User: Which surface of this Heyndrickxia polyketide cyclase does the minibinder cover?

Target: MAHYKFETKWVFDASSSATMDQVWDVLRSHEYEKWWEGVKAKVLESGDESGIGELRESFFKTKLPYTLSFKNRLTALEKPHLIQLEAYGELEGTGTYHISKSNKLIEVIYIWDVITTKHWMNIMAPIMRPMFKWNHDQVMHQGAVGLAKHLNMKLVQG

Starting binder: DIIALLFELFMNFEGGSIKDKIKALKKILKKLDPDNPKNRKFAKKLRKAIKEFEEELEEEENQ

This is the structural model for those sequences.
């Protein structure tokens, strides 16, 4: 069973006016195409009143001629610090945003933590890991740039 | 580019037979420039995966 755990850190200088609540609201929203280049989502099932259980189908356009898609469900929402989702498809796992602020810096840590369940994927994992890592890093970089622009923050790291 | 070759594998690999997977891996291995040192580690991983699938194929054919 192959285990992939990717951790990304975004740091924004939000001295002007951006808040943790605003960052959380944007990350929680399914309207990714408004700010995250190459990412779209649509809601398949509504969640409860808090939003937990909302099922989405997300589409990721990479630099390669292929669009990745998978379903994900919001499983934990603790505004303004935590968003957790569970991803479904050929990979089983979680995505978790941790949001914090120190002085004028807003930090977002995203942890993508998945396992493979198919035998051929376990054989191929040593080969495919660089492609998955590269693709993940590209998507996350575009997210950092897009969020900084959307909320008028300076991107310090990401 | 190794990333492009990996993506070609990804797009062709789901649903294929063990023979199809071995064929796809061997095709990629043939495309690697043997004089490019960046390919050495990648080629080694490809040969290991081919060996593992070939062993699985032998087990199927001996049933």
């Amino acid at each position: 069973m192959a285990h992939y755990k990717f951790e990304t850190k975004w740091v924004f200088d939000a001295s002007s006016s951006a808040t943790m609540d605003q960052v959380w609201d944007v990350l929680r929203s399914h309207e990714y195409e408004k700010w995250w280049e190459g990412v779209k989502a649509k809601v398949l099932e509504s969640g409860d009143e808090s939003g937990i259980g909302e099922l989405r189908e997300s589409f990721f356009k990479t630099k390669l001629p292929y669009t990745l898609s998978f379903k994900n469900r919001l499983t934990a929402l603790e505004k303004p610090h935590l968003i957790q989702l569970e991803a479904y498809g050929e990979l089983e796992g979680t995505g978790t945003y941790h949001i914090s602020k120190s002085n004028k810096l807003i930090e977002v840590i995203y942890i993508w933590d998945v396992i493979t369940t198919k035998h051929w994927m376990n054989i191929m994992a040593p080969i495919m890991r660089p492609m998955f890592k590269w693709n993940h890093d590209q998507v996350m970089h575009q997210g950092a740039v897009g969020l900084a622009k959307h909320l008028n923050m300076k991107l310090v790291q990401g | 580019d190794i990333i492009a070759l990996l993506f070609e594998l990804f797009m062709n690999f789901e649903g294929g037979s063990i023979k199809d997977k071995i064929k796809a891996l061997k095709k990629i291995l043939k495309k690697l420039d043997p004089d490019n040192p960046k390919n050495r580690k990648f080629a080694k991983k490809l040969r290991k995966a081919i060996k593992e699938f070939e062993e699985e194929l032998e087990e199927e054919e001996n049933q």

Model: A largely hydrophobic helical stretch, including target W120, M124, I127 and M131, plus loop residues L64 and Y66. All structures and outcomes here are computed, not measured. Each candidate mutates the parent, the best binder so far; the residues it contacts are the target's.

User: Binder L6 touches I127, M128 and M131, while A49 grazes I123, M124 and I127. What does L6W+A49R do to binding?

Model: Reduced binding is predicted. No reliable pose emerges, perhaps because the larger side chains crowd the target's helical face.

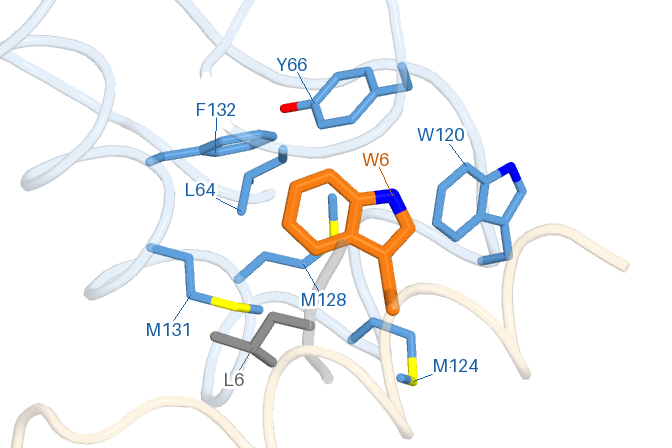
L6W near target M128 and M131, with the old side chain gray, the new one orange and target residues blue. In every panel, a dashed line is a polar contact in that particular model; the description keeps to bonds found in a majority of the models.

User: F42 grazes I127, and E56 hydrogen-bonds to H119. Would F42H+E56D bind better or worse?

Model: Neither, it is expected to be similar. H42 makes no lasting contact, and the shorter D56 keeps the hydrogen bond. The parent stays.

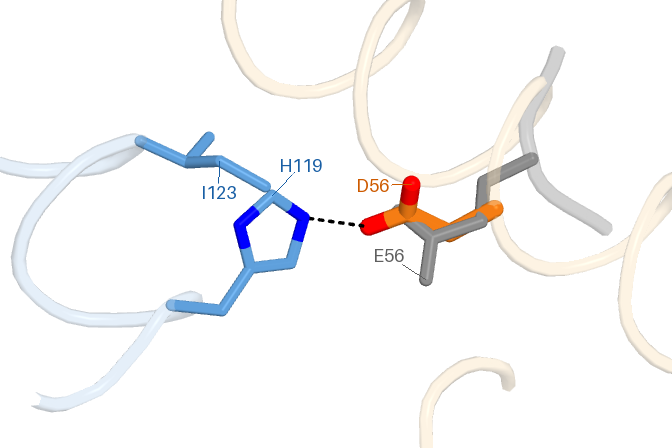
E56D beside target H119 and I123.

User: E14 forms a salt bridge with K118. How does E14K affect affinity?

Model: Predicted affinity increases, making this the parent. K14 only brushes E90 and W120, but a positive charge may suit the acidic E90. Binder I3 gains contact with P130 and L9 with M128, while F10 trades Y66 for M121.

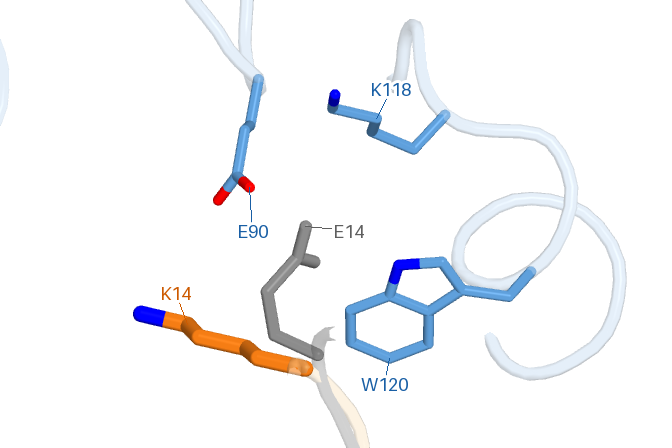
E14K among target E90, K118 and W120.

User: L9 rests on M128, and F13 on W120 and M124. Is L9D+F13L a downgrade?

Model: Yes, a large predicted downgrade, with no dependable pose. Placing a carboxylate against methionine and removing an aromatic ring could each disrupt hydrophobic packing.

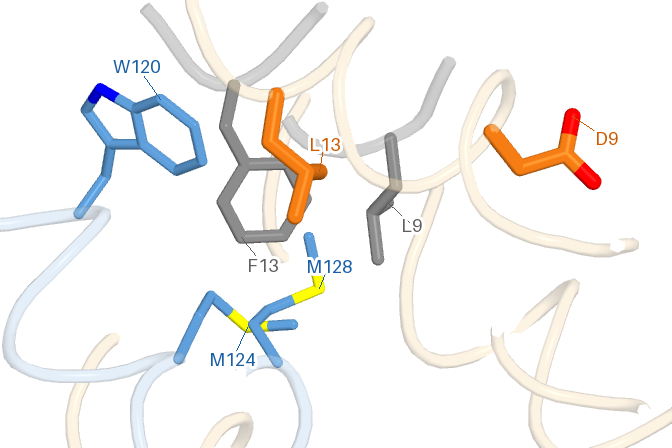
L9D+F13L against target W120, M124 and M128.

User: F7 contacts L64, Y66, L68, M131, W134 and N135. How does F7H fare?

Model: About equally in the predictions, so F7 stays. Histidine keeps L64, M131 and W134 and hydrogen-bonds to N135, possibly offsetting lost packing. Binder F10 loses M121.

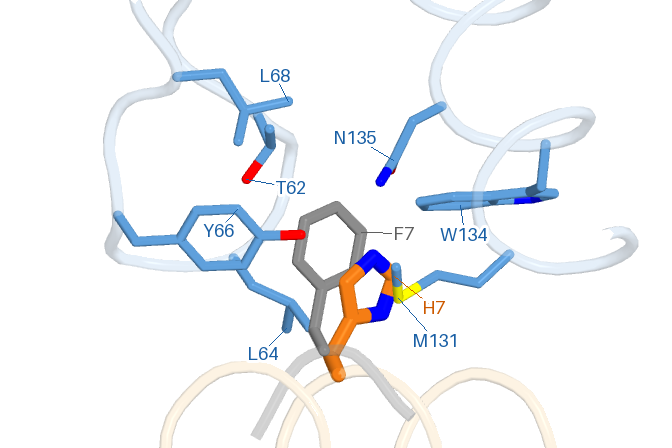
F7H among target L64, M131, W134 and N135.

User: I3 lies against P130 and W134, and L25 against M124. Is binding predicted to drop with I3R+L25W?

Model: Yes, sharply, and the binder's placement becomes uncertain. Charge at a nonpolar contact or extra bulk on helix 2 may be responsible.

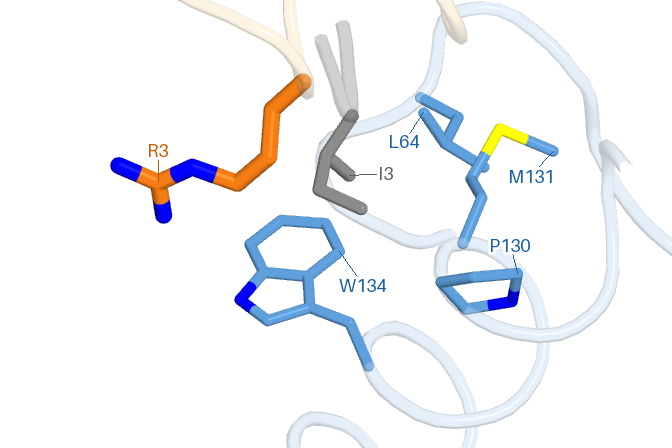
I3R near target P130 and W134.

User: L25 touches M124, and F53 covers W120, I123 and M124. What follows from L25I+F53S?

Model: Greatly reduced binding is predicted, without a trustworthy pose. Small, polar serine probably cannot replace the ring on helix 3, though the branched isoleucine may contribute.

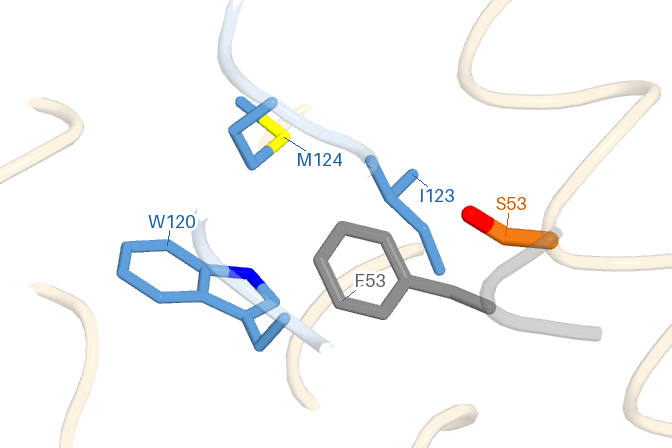
F53S facing target W120, I123 and M124.

User: E8 skims Y66, and K21 leans on W120. Better or worse after E8D+K21R?

Model: Better, as modelled, and both mutations carry forward. D8 hydrogen-bonds to Y66 and R21 stays on W120, while binder L6 loses M128. Either the new bond or arginine's flat group against tryptophan could help.

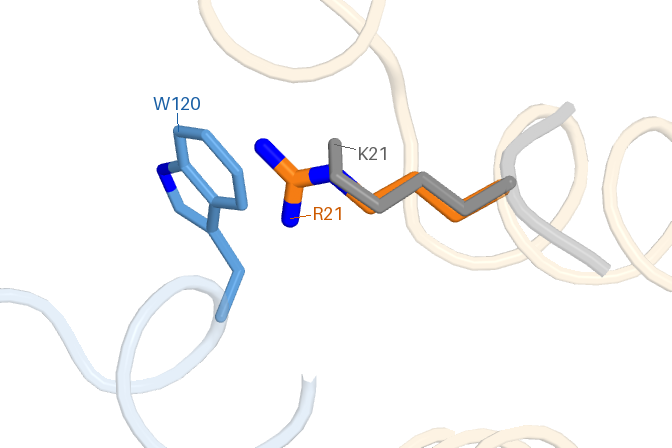
K21R beside target W120.

User: L6 touches M131, and F13 meets W120 and M124. What is the effect of L6G+F13R on affinity?

Model: Computed affinity decreases steeply, leaving no credible pose. Glycine may loosen helix 1, and arginine brings charge to a hydrophobic patch.

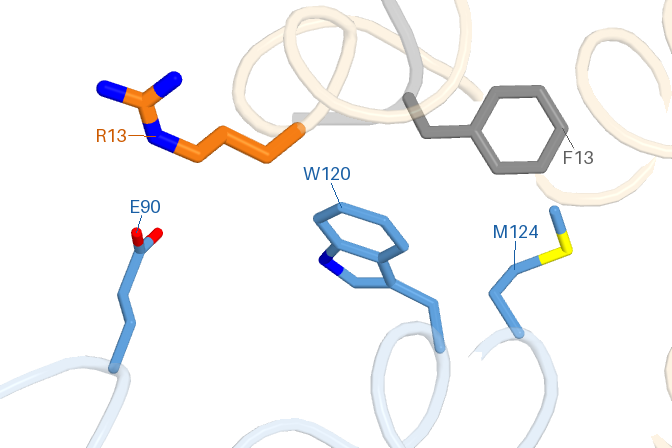
F13R, laid onto the earlier design's pose, near target E90, W120 and M124.

User: L25 sits on M124, and E52 on I123. Should L25M+E52D count as a downgrade?

Model: Yes, a severe one is predicted. Both residues keep their partners, while nearby packing shifts: binder F10 gains L68, for instance, and K45 loses P126. The contacts do not explain so large a loss.

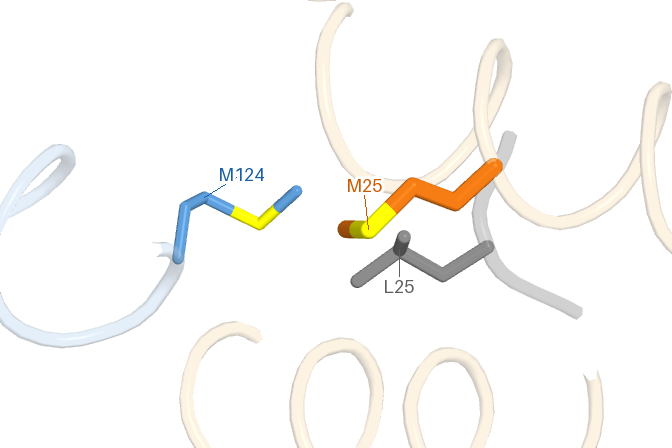
L25M against target M124.

User: M11 rests against Y66. How does M11Q compare with the parent?

Model: It is expected to fare about equally and is not adopted. Glutamine still meets Y66, suggesting this contact tolerates polarity, and binder F10 gains L68.

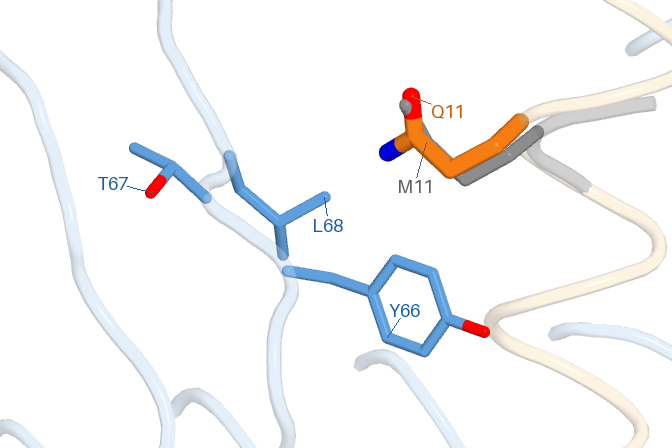
M11Q beside target Y66, T67 and L68.

User: F7 touches L64, Y66, M131, W134 and N135; K45 touches P126 and I127. Would binding drop with F7L+K45N?

Model: Yes, it is predicted to drop a long way. N45 keeps both partners, but L7 retains only L64 and M131, and other helix 1 contacts disappear. Losing the ring's reach is a plausible cause, though not isolated.

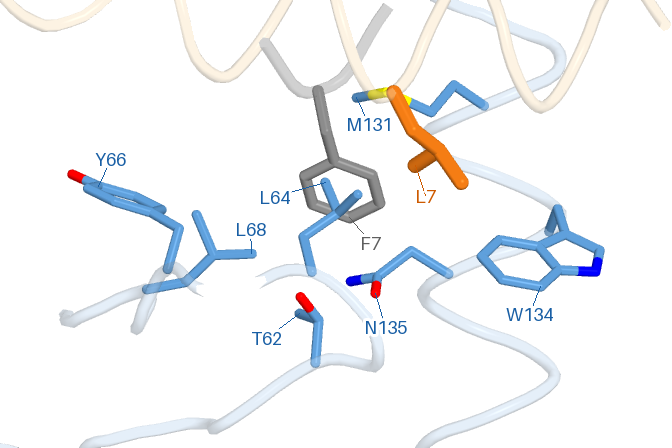
F7L among target L64, Y66, M131 and W134.

User: F10 nestles among W120, M121, M128, M131 and F132, with K45 on P126 and I127. What is the consequence of F10Y+K45L?

Model: Enhanced binding is predicted, and this becomes the parent. Y10 exchanges M121 for L68 and hydrogen-bonds to E90, while L45 keeps P126 and I127. The hydroxyl finding a partner and leucine matching nonpolar neighbours may both help.

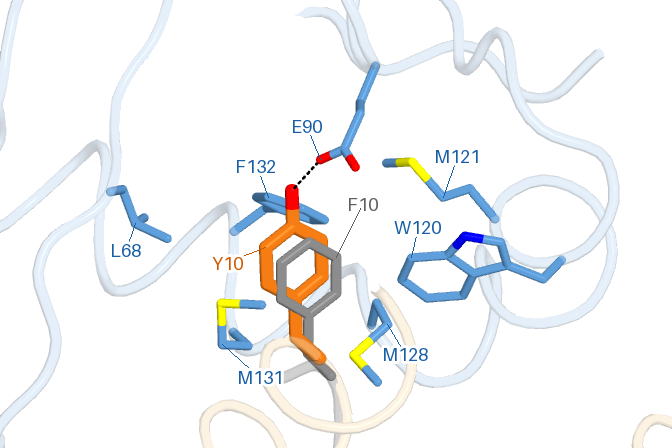
F10Y among target L68, E90, W120 and F132.

User: A49 lightly brushes I123, M124 and I127, and E52 contacts I123. Would A49M+E52M bind better or worse?

Model: Much worse, by prediction. M49 packs against all those neighbours and M52 keeps I123, while binder L9 loses M128. The contacts offer no clear explanation.

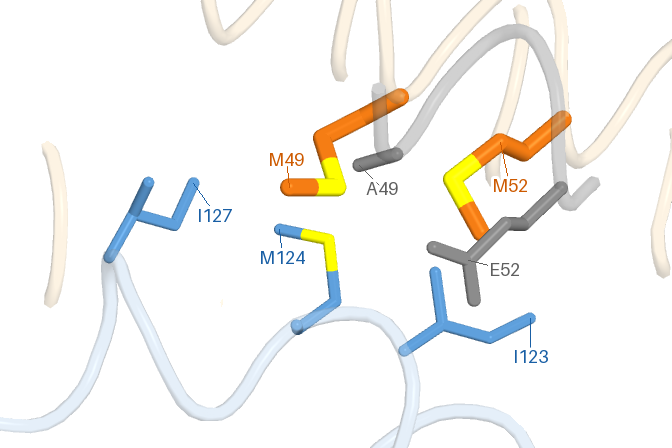
A49M+E52M facing target I123, M124 and I127.

User: Neither K30 nor E58 consistently touches the target. Does K30S+E58A alter affinity?

Model: No discernible effect is predicted, so the parent stands. Binder I3 gains M131, but both mutated positions remain off the interface, which probably explains the tolerance.

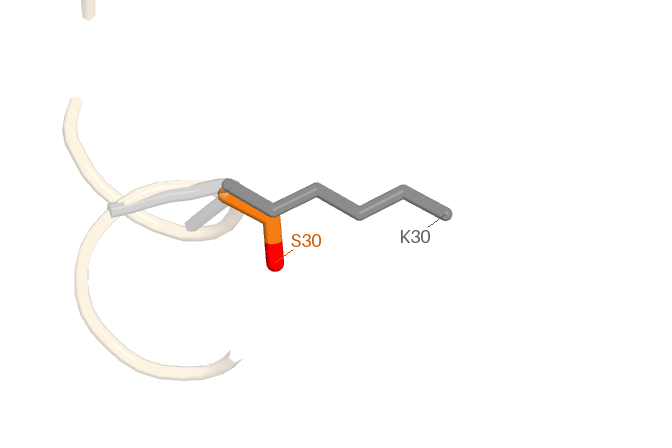
K30S, with no target residue close enough to draw.

User: F13 and F53 share W120 and M124, and F53 also reaches I123. Is F13L+F53D a step down?

Model: Yes, a large one in the predictions, with no convincing pose. Removing both rings and adding a charge likely leaves this hydrophobic patch poorly covered.

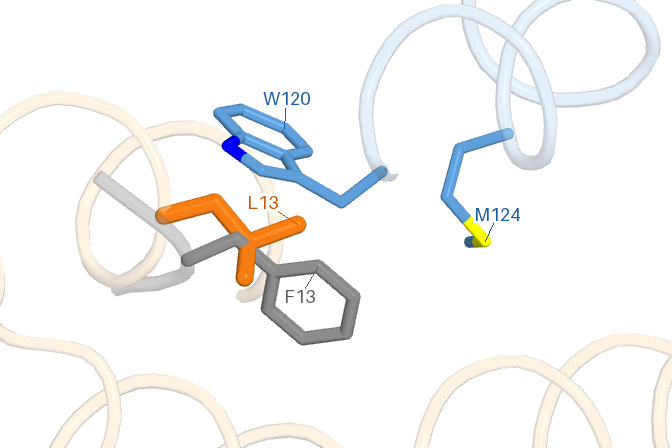
F13L beside target W120 and M124.

User: I3 meets P130 and W134, and E52 meets I123. How does I3W+E52W fare?

Model: Far worse, as modelled. The tryptophans keep those partners and W3 adds M131, but binder Y10 loses M131 and L9 loses M128. Bulk at the edges may disturb central packing.

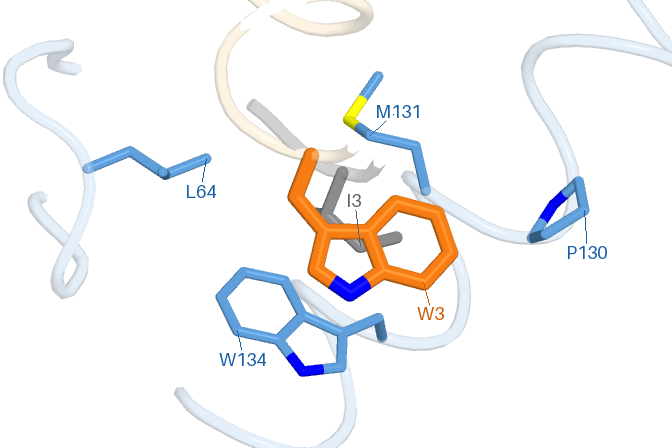
I3W near target P130, M131 and W134.

User: Which design is best overall?

Model: The one carrying E8D+F10Y+E14K+K21R+K45L, predicted to bind far better than the start, with a confidently modelled interface.

Final binder: DIIALLFDLYMNFKGGSIKDRIKALKKILKKLDPDNPKNRKFAKLLRKAIKEFEEELEEEENQ

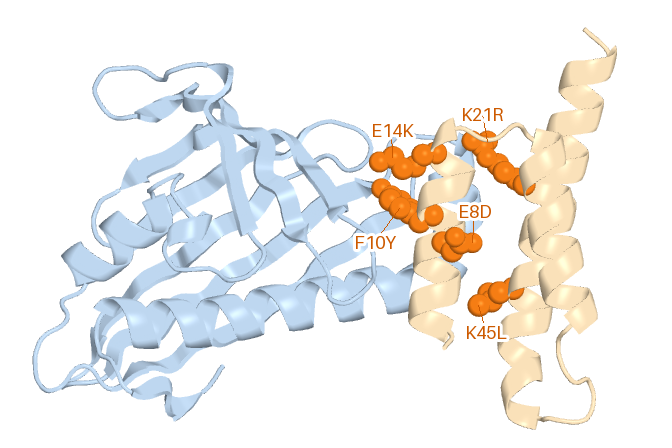
The final complex, with the target pale blue, the binder pale orange and side chains that differ from the start as orange spheres.

User: What does this target want from a binder?

Model: The predictions favor an aromatic centre: binder F13 and F53 over target W120 and M124, phenylalanine or histidine at position 7 reaching W134, and tyrosine at 10 against M128, M131 and F132, bonding to E90. Around it they favor moderate aliphatic side chains at binder 3, 6, 9, 25 and 45, with alanine at 49. At the rim, they favor binder D8 bonding to Y66, R21 on W120, and K14, which forms a salt bridge with E90 in the final model.

They disfavor removing the rings, adding charge to the hydrophobic patch, and enlarging positions 3, 6, 25, 49 or 52. Most of this evidence comes from paired mutations, so individual contributions remain uncertain.